Interviewer: How does a small helical binder hold on to a site where oily side chains lie right beside charged ones?

Designer: It has to cover the nonpolar surface while leaving polar groups access to water or a partner. That is the problem posed by this target, a putative Crp/Fnr family transcriptional regulator from Cyanophyceae. The structures are models, and every effect on binding comes from computation, with no experiment behind it.

Interviewer: The target sequence is: MTIDSSPLSLTDRLMFLRDVPIFRGINNYDFLRDLAVEMVELHFQPGETIFERGDIGQLLYILSQGQVKIHIGEVELARLEAGAYFGEMSLFDSDPRSASVTAMTPSSCLCLSQPQMQEAIINNPAIALNVIQNLCQRIRRLNQLVSVGAYAG

The starting minibinder, 91 residues long, is: MSRDELEEQAREFQRFAVRLLRYVIAAIVNDGGPIDPSTVRDVVTELAFLVFEASDLGGDDPDDRDQIRIVLSLFRSDSDDFLEFFARFIR

Predicted starting complex, target first:
Amino acid sequence: MTIDSSPLSLTDRLMFLRDVPIFRGINNYDFLRDLAVEMVELHFQPGETIFERGDIGQLLYILSQGQVKIHIGEVELARLEAGAYFGEMSLFDSDPRSASVTAMTPSSCLCLSQPQMQEAIINNPAIALNVIQNLCQRIRRLNQLVSVGAYAG
Amino acid sequence: MSRDELEEQAREFQRFAVRLLRYVIAAIVNDGGPIDPSTVRDVVTELAFLVFEASDLGGDDPDDRDQIRIVLSLFRSDSDDFLEFFARFIR
């Protein structure tokens, strides 16, 4: 049985947002509540591509349920679980997506537009530090892939 | 996916992280926000390590090193150890 992706209540969104790494250290309840009210919820079936490398997009996705993979063609760069986020590279400009993202299980996301994310960072600069720390982890992973010859010509 | 593509993806992440860091430092300078300076120091240190590691694995991009130096010069830390430590890693 596939569990139907019912929309999260405001309370469920708040409980979720309090624990996600991107908002770590943000103790401003009014900020999280306002964000929870405005976020869009999207649902994806297994195998569904959320966006492809080269797409123009301005949404940041925070994975609330399920699992997705980040990939370029057949090469998996990362696999993300609930609480993780993706799509952050489009924060400042309209550059094409650098990788594809595909749902591996039934998945749902809470989404922020580029203006919403920019406003959130202006009001809470610690969010940008959290994003930088996550980027450092991704860079380290890519360097490991290069070191062990995980690339293909 | 070639080695060059993996390295370019890592450089794209580095550039984005540096741009975010410049934004964070500017926000701290302009309004003294509630960001702990030691947290900023830790993040900058980790990013500097990754920039040097990427240079060891592939081509060296002097523009990235110059941008980090500029960001650090705009961020006035009271700790000489922090600036000296970071300067060693961008050389």
């Amino acid at each position: 049985m596939t569990i139907d992706s019912s929309p999260l209540s405001l309370t469920d969104r708040l409980m979720f947002l309090r624990d996600v790494p991107i908002f770590r250290g943000i103790n401003n309840y009014d900020f999280l509540r306002d964000l929870a009210v405005e976020m869009v919820e999207l649902h994806f079936q297994p195998g569904e591509t959320i966006f492809e490398r080269g797409d123009i997009g301005q949404l940041l996705y925070i994975l609330s349920q399920g699992q997705v993979k980040i990939h370029i063609g057949e090469v998996e760069l990362a696999r993300l679980e609930a609480g993780a986020y993706f799509g952050e590279m489009s924060l400042f400009d309209s550059d094409p997506r650098s990788a594809s993202v595909t749902a591996m299980t039934p998945s749902s996301c809470l989404c922020l537009s580029q203006p919403q994310m920019q406003e959130a960072i202006i009001n809470n600069p610690a969010i940008a530090l959290n994003v930088i720390q996550n980027l450092c982890q991704r860079i380290r992973r890519l360097n490991q892939l290069v070191s062990v010859g995980a690339y293909a010509g | 996916m070639s080695r060059d593509e993996l390295e370019e993806q890592a450089r794209e992440f580095q550039r984005f992280a540096v741009r975010l860091l410049r934004y964070v430092i500017a926000a701290i300078v302009n309004d003294g926000g509630p960001i702990d300076p030691s947290t900023v120091r830790d993040v900058v240190t980790e990013l500097a390590f990754l920039v040097f590691e990427a240079s060891d694995l592939g081509g060296d991009d002097p523009d990235d090193r110059d941008q980090i130096r500029i960001v650090l010069s705009l961020f006035r830390s009271d700790s000489d150890d922090f600036l000296e430590f970071f300067a060693r890693f961008i050389r």

Each design alters the template, meaning the best binder so far. What does Glu46Arg, in the binder's second helix, do?

Designer: It ranks lower. Glu46 lies against target Cys136 and forms a salt bridge with target Arg140. Arginine would put like charges together, a plausible cause, though the variant has no reliably modelled pose. The template stays.

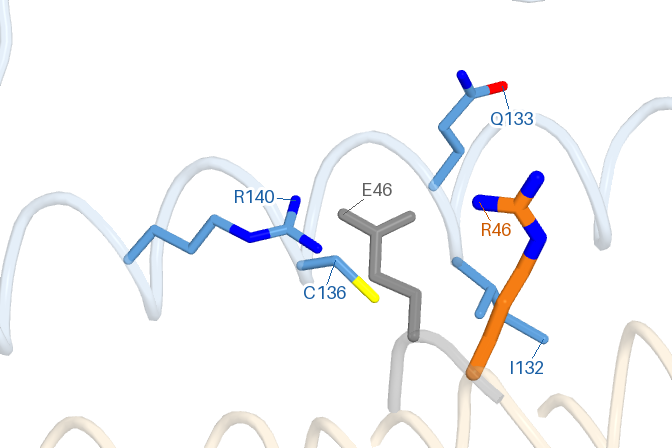
Glu46Arg near target Cys136 and Arg140, with the old side chain in gray, the new one in orange and target residues in blue. Each close-up shows one of several predicted models, with close polar atoms joined by dashes; a bond that most other predictions lack is treated as absent in the text.

Interviewer: What about Leu20Tyr, in the first helix, together with Glu46Tyr?

Designer: Computed binding goes down sharply, and the pair is dropped. Leu20 nestles among target Phe92, Ala128, Val131 and Ile132, where a large ring with a hydroxyl may not fit. But the pose is uncertain, and this design alone cannot separate the substitutions.

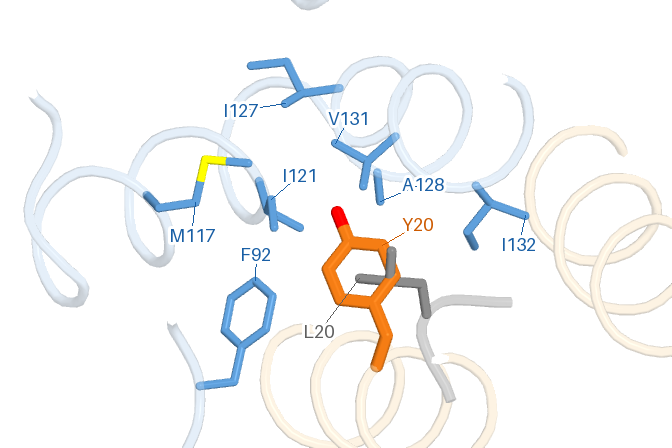
Leu20Tyr among target Phe92, Ala128, Val131 and Ile132.

Interviewer: And Gln14Lys, also in the first helix?

Designer: It is predicted to be neutral. Both side chains rest against target Ile139, presumably through their carbon stems, so the tip seems to matter little. The template keeps Gln14.

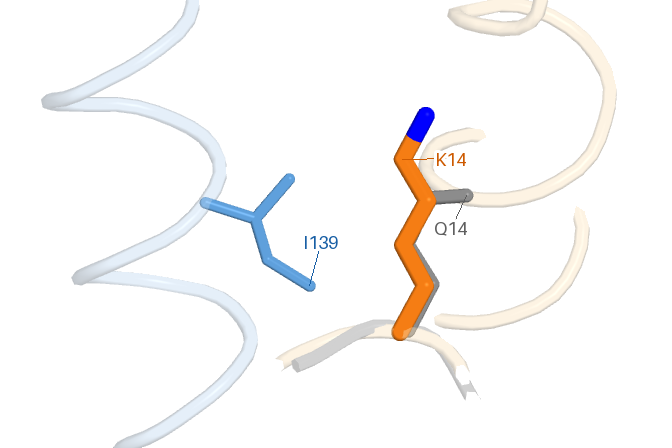
Gln14Lys beside target Ile139.

Interviewer: What does Glu46Tyr do by itself?

Designer: It ranks far higher and becomes the template. The salt bridge goes, but the ring lies across target Leu129, Ile132 and Gln133, while binder Phe49 comes onto target Cys136, Ile139 and Arg140. The added nonpolar cover probably outweighs the losses, which include binder Gln9's hydrogen bond to target Ser98. This also implicates Leu20Tyr in the earlier pair.

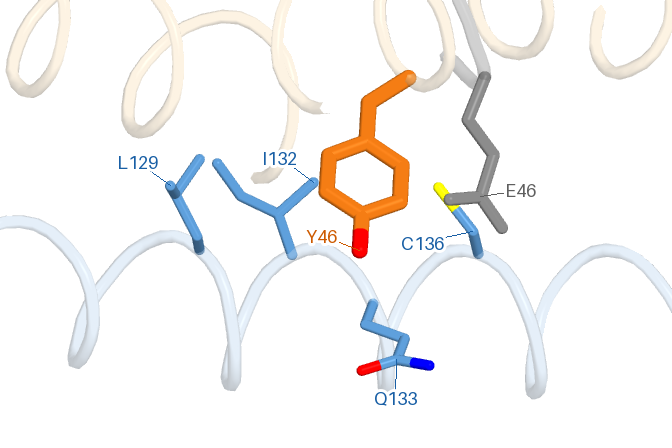
Glu46Tyr with target Leu129, Ile132, Gln133 and Cys136, the old binder laid onto the new pose.

Interviewer: How do Glu12Asp and Leu21Val, both in the first helix, fare?

Designer: The predicted effect is negative, so neither is kept. Position 12 only grazes the target either way, and Val21 still touches target Ile132. The contacts explain little, though both new residues are shorter and generally less suited to helices.

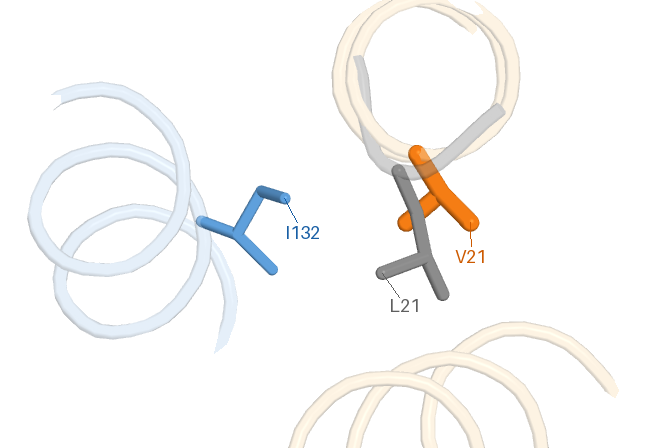
Leu21Val beside target Ile132.

Interviewer: What of Phe49Asp with Leu57Val, in the second helix?

Designer: That design ranks far lower and is set aside. Phe49 covers target Cys136, Ile139 and Arg140, and Leu57 reaches target Ile139 and Asn143. Neither replacement holds a stable contact. Uncovering that surface is the likely cost, but I cannot divide it between them.

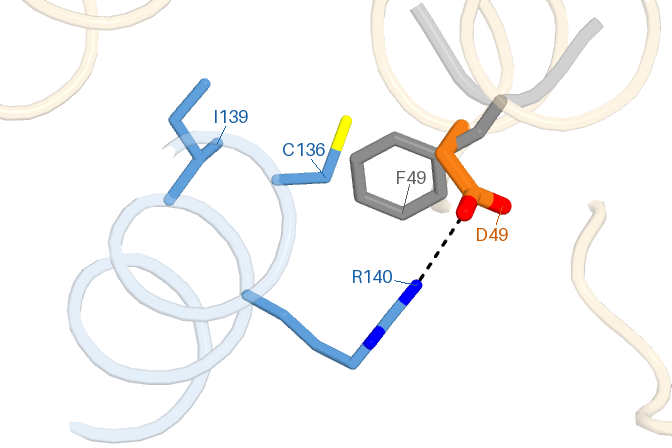
Phe49Asp near target Cys136, Ile139 and Arg140.

Interviewer: And Glu12Arg alone?

Designer: It is predicted to be deleterious, and Glu12 stays. The glutamate just brushes target Met89 and Ser98, whereas arginine brings positive charge near target Arg53, so repulsion may contribute. Binder Arg19 also loses a salt bridge to target Asp95.

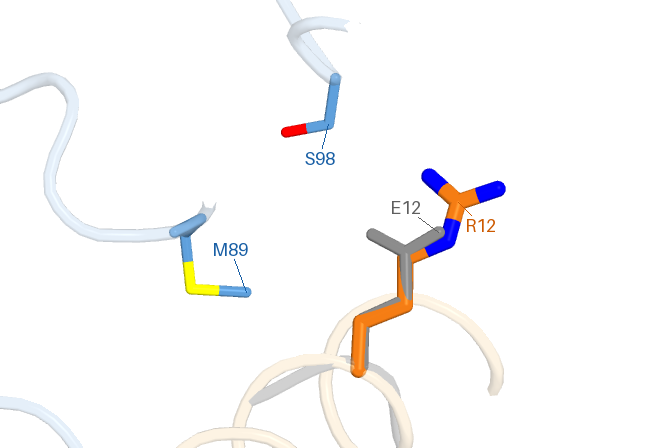
Glu12Arg near target Met89 and Ser98.

Interviewer: Suppose the first helix takes Glu12Phe and Ala17Phe.

Designer: Computed binding goes down a long way, leaving the template unchanged. Ala17 sits directly against target Leu135, where a ring could force the helices apart. That is a guess, since the pose is unreliable and position 12 changes too.

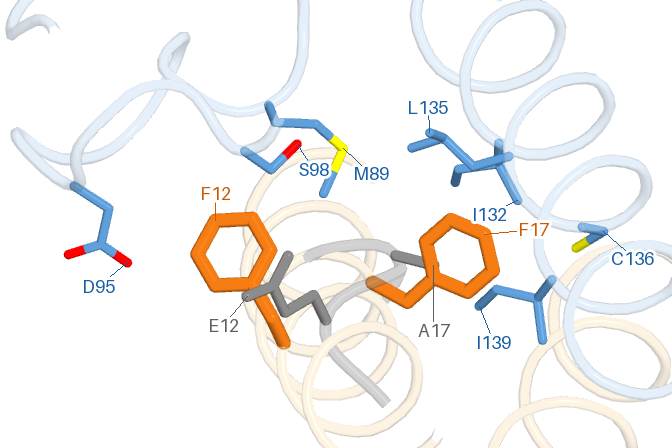
Ala17Phe and Glu12Phe with target Met89, Ser98, Ile132 and Leu135.

Interviewer: What happens with Glu7Ser, Glu12Asp, Leu20Tyr and Val24Gln, all along that helix?

Designer: The predicted effect is strongly negative, and none carries forward. Glu7 and Glu12 are peripheral, but Leu20 fills its nonpolar hollow and Val24 meets target Ala128 and Leu129. Larger, more polar groups at those two positions are my suspects, although no dependable pose confirms it.

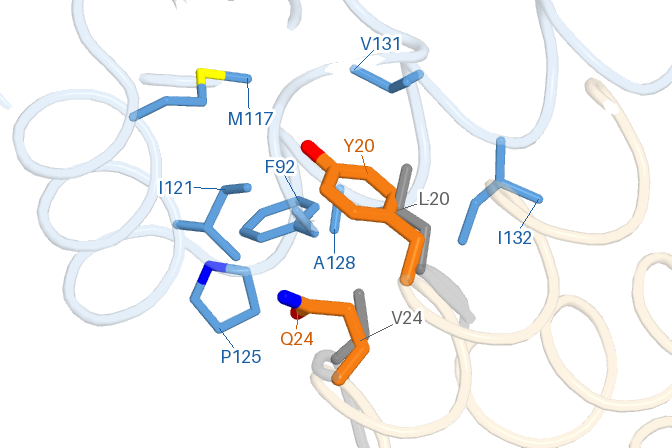
Leu20Tyr and Val24Gln with target Phe92, Pro125, Ala128 and Ile132.

Interviewer: How about Leu50Gln, in the second helix?

Designer: It ranks far lower, so Leu50 remains. The leucine lies against target Cys136. An amide is harder to remove from water and may be poorly accommodated in this template, but the variant's placement is too uncertain to say.

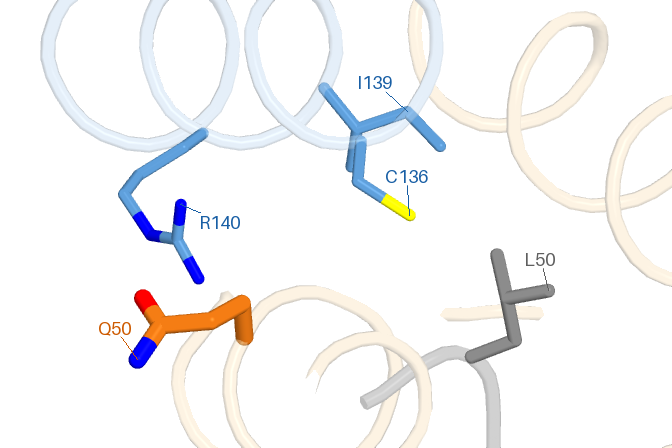
Leu50Gln near target Cys136, Ile139 and Arg140, the variant laid onto the earlier design's pose.

Interviewer: Take Phe16Leu, Asn30Glu, Tyr46Asp and Phe49Asp together.

Designer: Computed binding goes down, and the set is dropped. Leu16 keeps the phenylalanine's contacts with target Glu88, Met89, Phe92 and Leu135, but misses Leu91. Position 30 stays off the interface. Asp46 pairs with target Arg140, while Asp49 makes no lasting contact. The salt bridge apparently does not repay the lost rings, though no one substitution can be blamed.

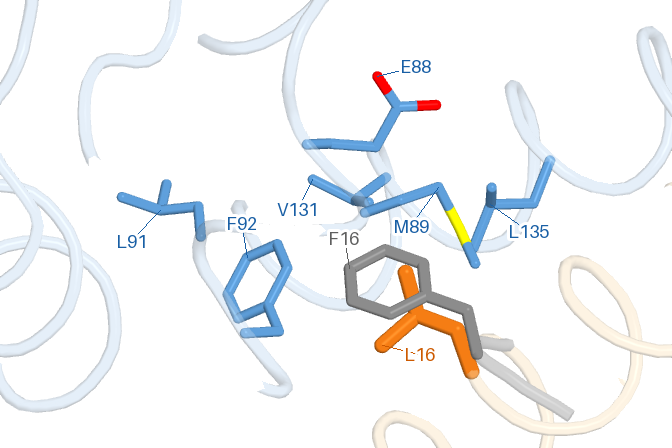
Phe16Leu with target Glu88, Met89, Leu91, Phe92 and Leu135.

Interviewer: And Glu12Lys, Phe16Met, Leu20Phe and Phe49Met?

Designer: They are predicted to be strongly deleterious, and the template stands. Positions 16, 20 and 49 all remain nonpolar, so shape may matter, especially around target Phe92. However, Lys12 also reverses a charge, and there is no trustworthy pose to inspect.

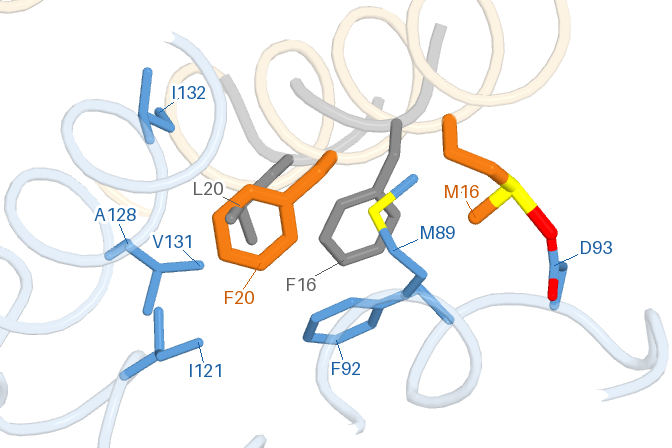
Leu20Phe and Phe16Met with target Met89, Phe92, Val131 and Ile132.

Interviewer: What does Tyr46Asp do alone?

Designer: It ranks far lower, and Tyr46 is retained. Aspartate forms a salt bridge with target Arg140 but abandons target Leu129, Ile132 and Gln133. Binder Phe49 also leaves target Cys136 and Ile139. In this template, covering that surface seems worth more than pairing the charge.

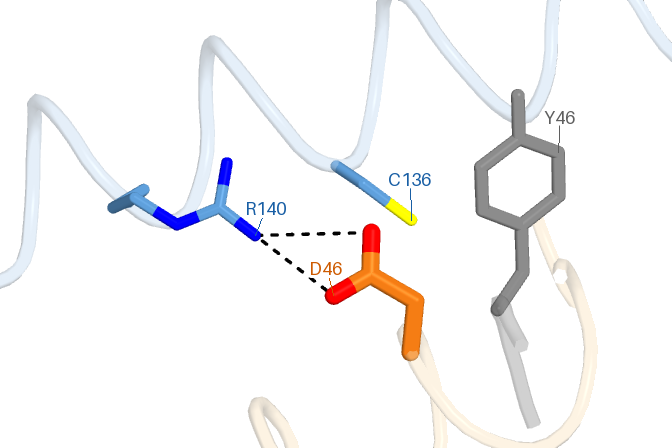
Tyr46Asp with target Cys136 and Arg140, the old binder laid onto the new pose.

Interviewer: Consider Gln9Arg and Ala10Ser in the first helix, with Thr39Tyr and Leu57Val in the second.

Designer: The predicted effect is positive, and all four enter the template. Positions 9 and 10 still touch target Leu142, but Arg9 also reaches target Leu77 and hydrogen-bonds to Ser98, while Ser10 hydrogen-bonds to target Asn143. Thr39 only skims target Leu129, whereas tyrosine spreads over Pro125, Ala126 and Leu129. Val57 keeps target Asn143 and gives up Ile139. A wider footprint plausibly helps, but the credit belongs to the group.

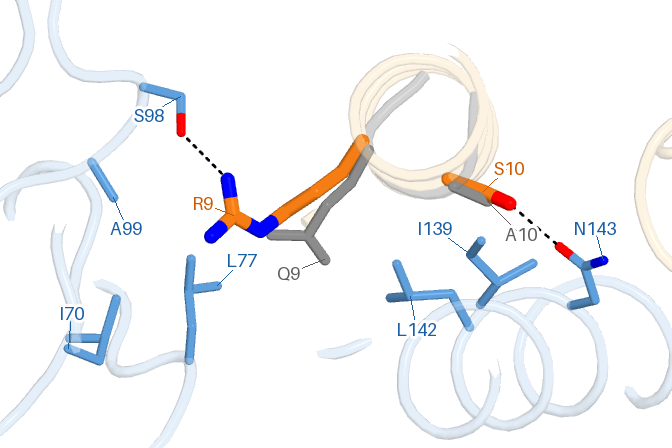
Gln9Arg and Ala10Ser with target Leu77, Ser98, Leu142 and Asn143.

Interviewer: How does Leu50Gln behave in this template?

Designer: Computed binding goes down steeply, and it is not kept. Leu50 now hardly reaches target Ile139, while glutamine meets target Cys136 and hydrogen-bonds to Arg140. Yet binder Tyr39 loses target Pro125, and binder Asp42 and Tyr46 lose target Leu129. The local gain may come at the expense of the fit farther along the helix.

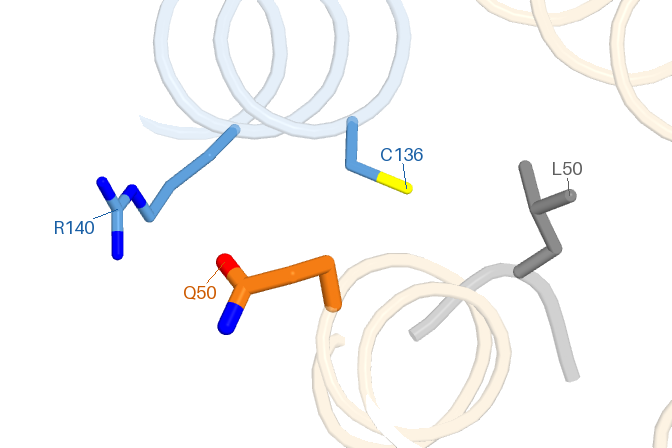
Leu50Gln with target Cys136 and Arg140, the old binder laid onto the new pose.

Interviewer: What about Ala17Pro?

Designer: The predicted effect is strongly negative, so Ala17 stays against target Leu135. Proline lacks the backbone hydrogen that a helix needs and could kink this one in the middle of the interface. With no credible pose, that remains an inference.

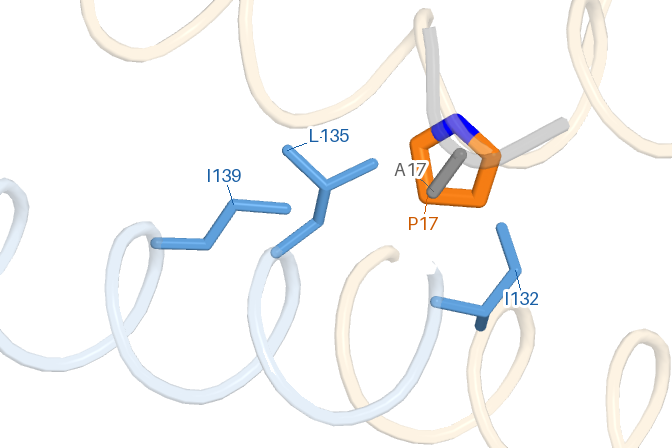
Ala17Pro near target Ile132, Leu135 and Ile139.

Interviewer: And Glu7Ala, Tyr23Val, Tyr46Ser and Phe49Gly?

Designer: That design ranks about level, and the template is unchanged. Ala7 loosens from target Val146. Val23 keeps target Phe92 but loses Ile121, Ile122 and a hydrogen bond to Gln118's backbone. Ser46 makes only glancing contact, and Gly49 has none that persists. Binder Met1 gains target Ile72, and binder Ile35 gains target Pro125 and Leu129, but that hardly explains the outcome. The rings at 46 and 49 are apparently dispensable in some combinations.

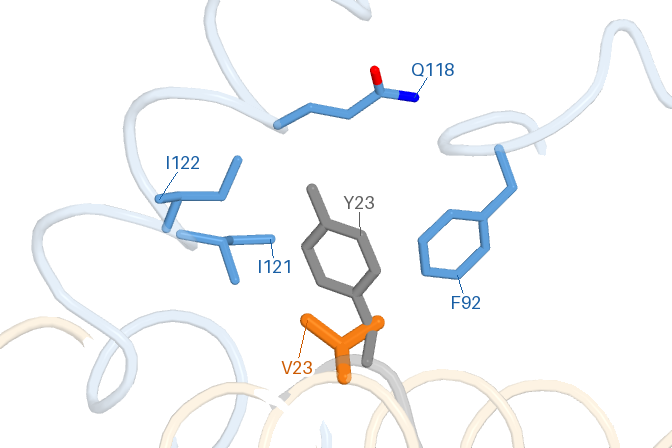
Tyr23Val with target Phe92, Gln118, Ile121 and Ile122.

Interviewer: What about Leu50Gln with Asp64Ala, in the third helix?

Designer: The pair is predicted to be beneficial and becomes the template. Where leucine only grazes target Ile139, Gln50 lies against target Cys136, Ile139 and Arg140, with a backbone hydrogen bond to Asn143. Binder Tyr39 gains a hydrogen bond to target Asn130, though binder Ser10 loses its own to target Asn143. Since Leu50Gln alone ranks far lower on the same template, Asp64Ala makes the difference in this pairing. Neither residue at 64 steadily touches the target, so the contacts do not show why.

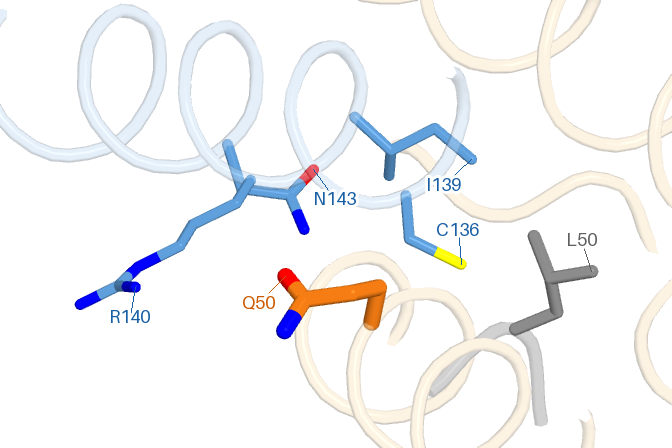
Leu50Gln with target Cys136, Ile139, Arg140 and Asn143, the old binder laid onto the new pose.

Interviewer: Which design is best overall?

Designer: That one, carrying Gln9Arg, Ala10Ser, Thr39Tyr, Glu46Tyr, Leu50Gln, Leu57Val and Asp64Ala. It ranks far higher than the start, and its interface is predicted with confidence.

Its sequence is: MSRDELEERSREFQRFAVRLLRYVIAAIVNDGGPIDPSYVRDVVTYLAFQVFEASDVGGDDPDARDQIRIVLSLFRSDSDDFLEFFARFIR

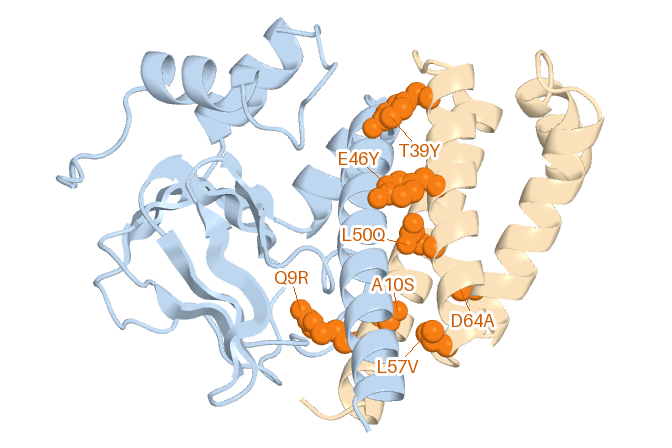
The whole final complex, with the target in pale blue, the binder in pale orange and side chains that differ from the start as orange spheres.

Interviewer: So what does this target want from a binder?

Designer: The predictions favor a nonpolar core on the binder's first helix: aromatic Phe13 and Phe16, small Ala17, and aliphatic Leu20 and Val24. These cover target Met89, Phe92, Leu129, Ile132, Leu135 and Ile139. At the edges, binder Arg9 hydrogen-bonds to target Ser98, and binder Arg19 pairs with target Asp93.

On the second helix, they favor tyrosine at 46 over the charged residues tried, with Tyr39, Val43 and Leu47 helping cover the target from Leu129 to Cys136. Glutamine at 50 is favored only alongside Ala64.

They disfavor proline at 17, arginine at 12, and trading Tyr46 for an aspartate salt bridge to target Arg140. Rings at 17 or 20 also look best avoided, though that evidence comes from combined substitutions with uncertain poses.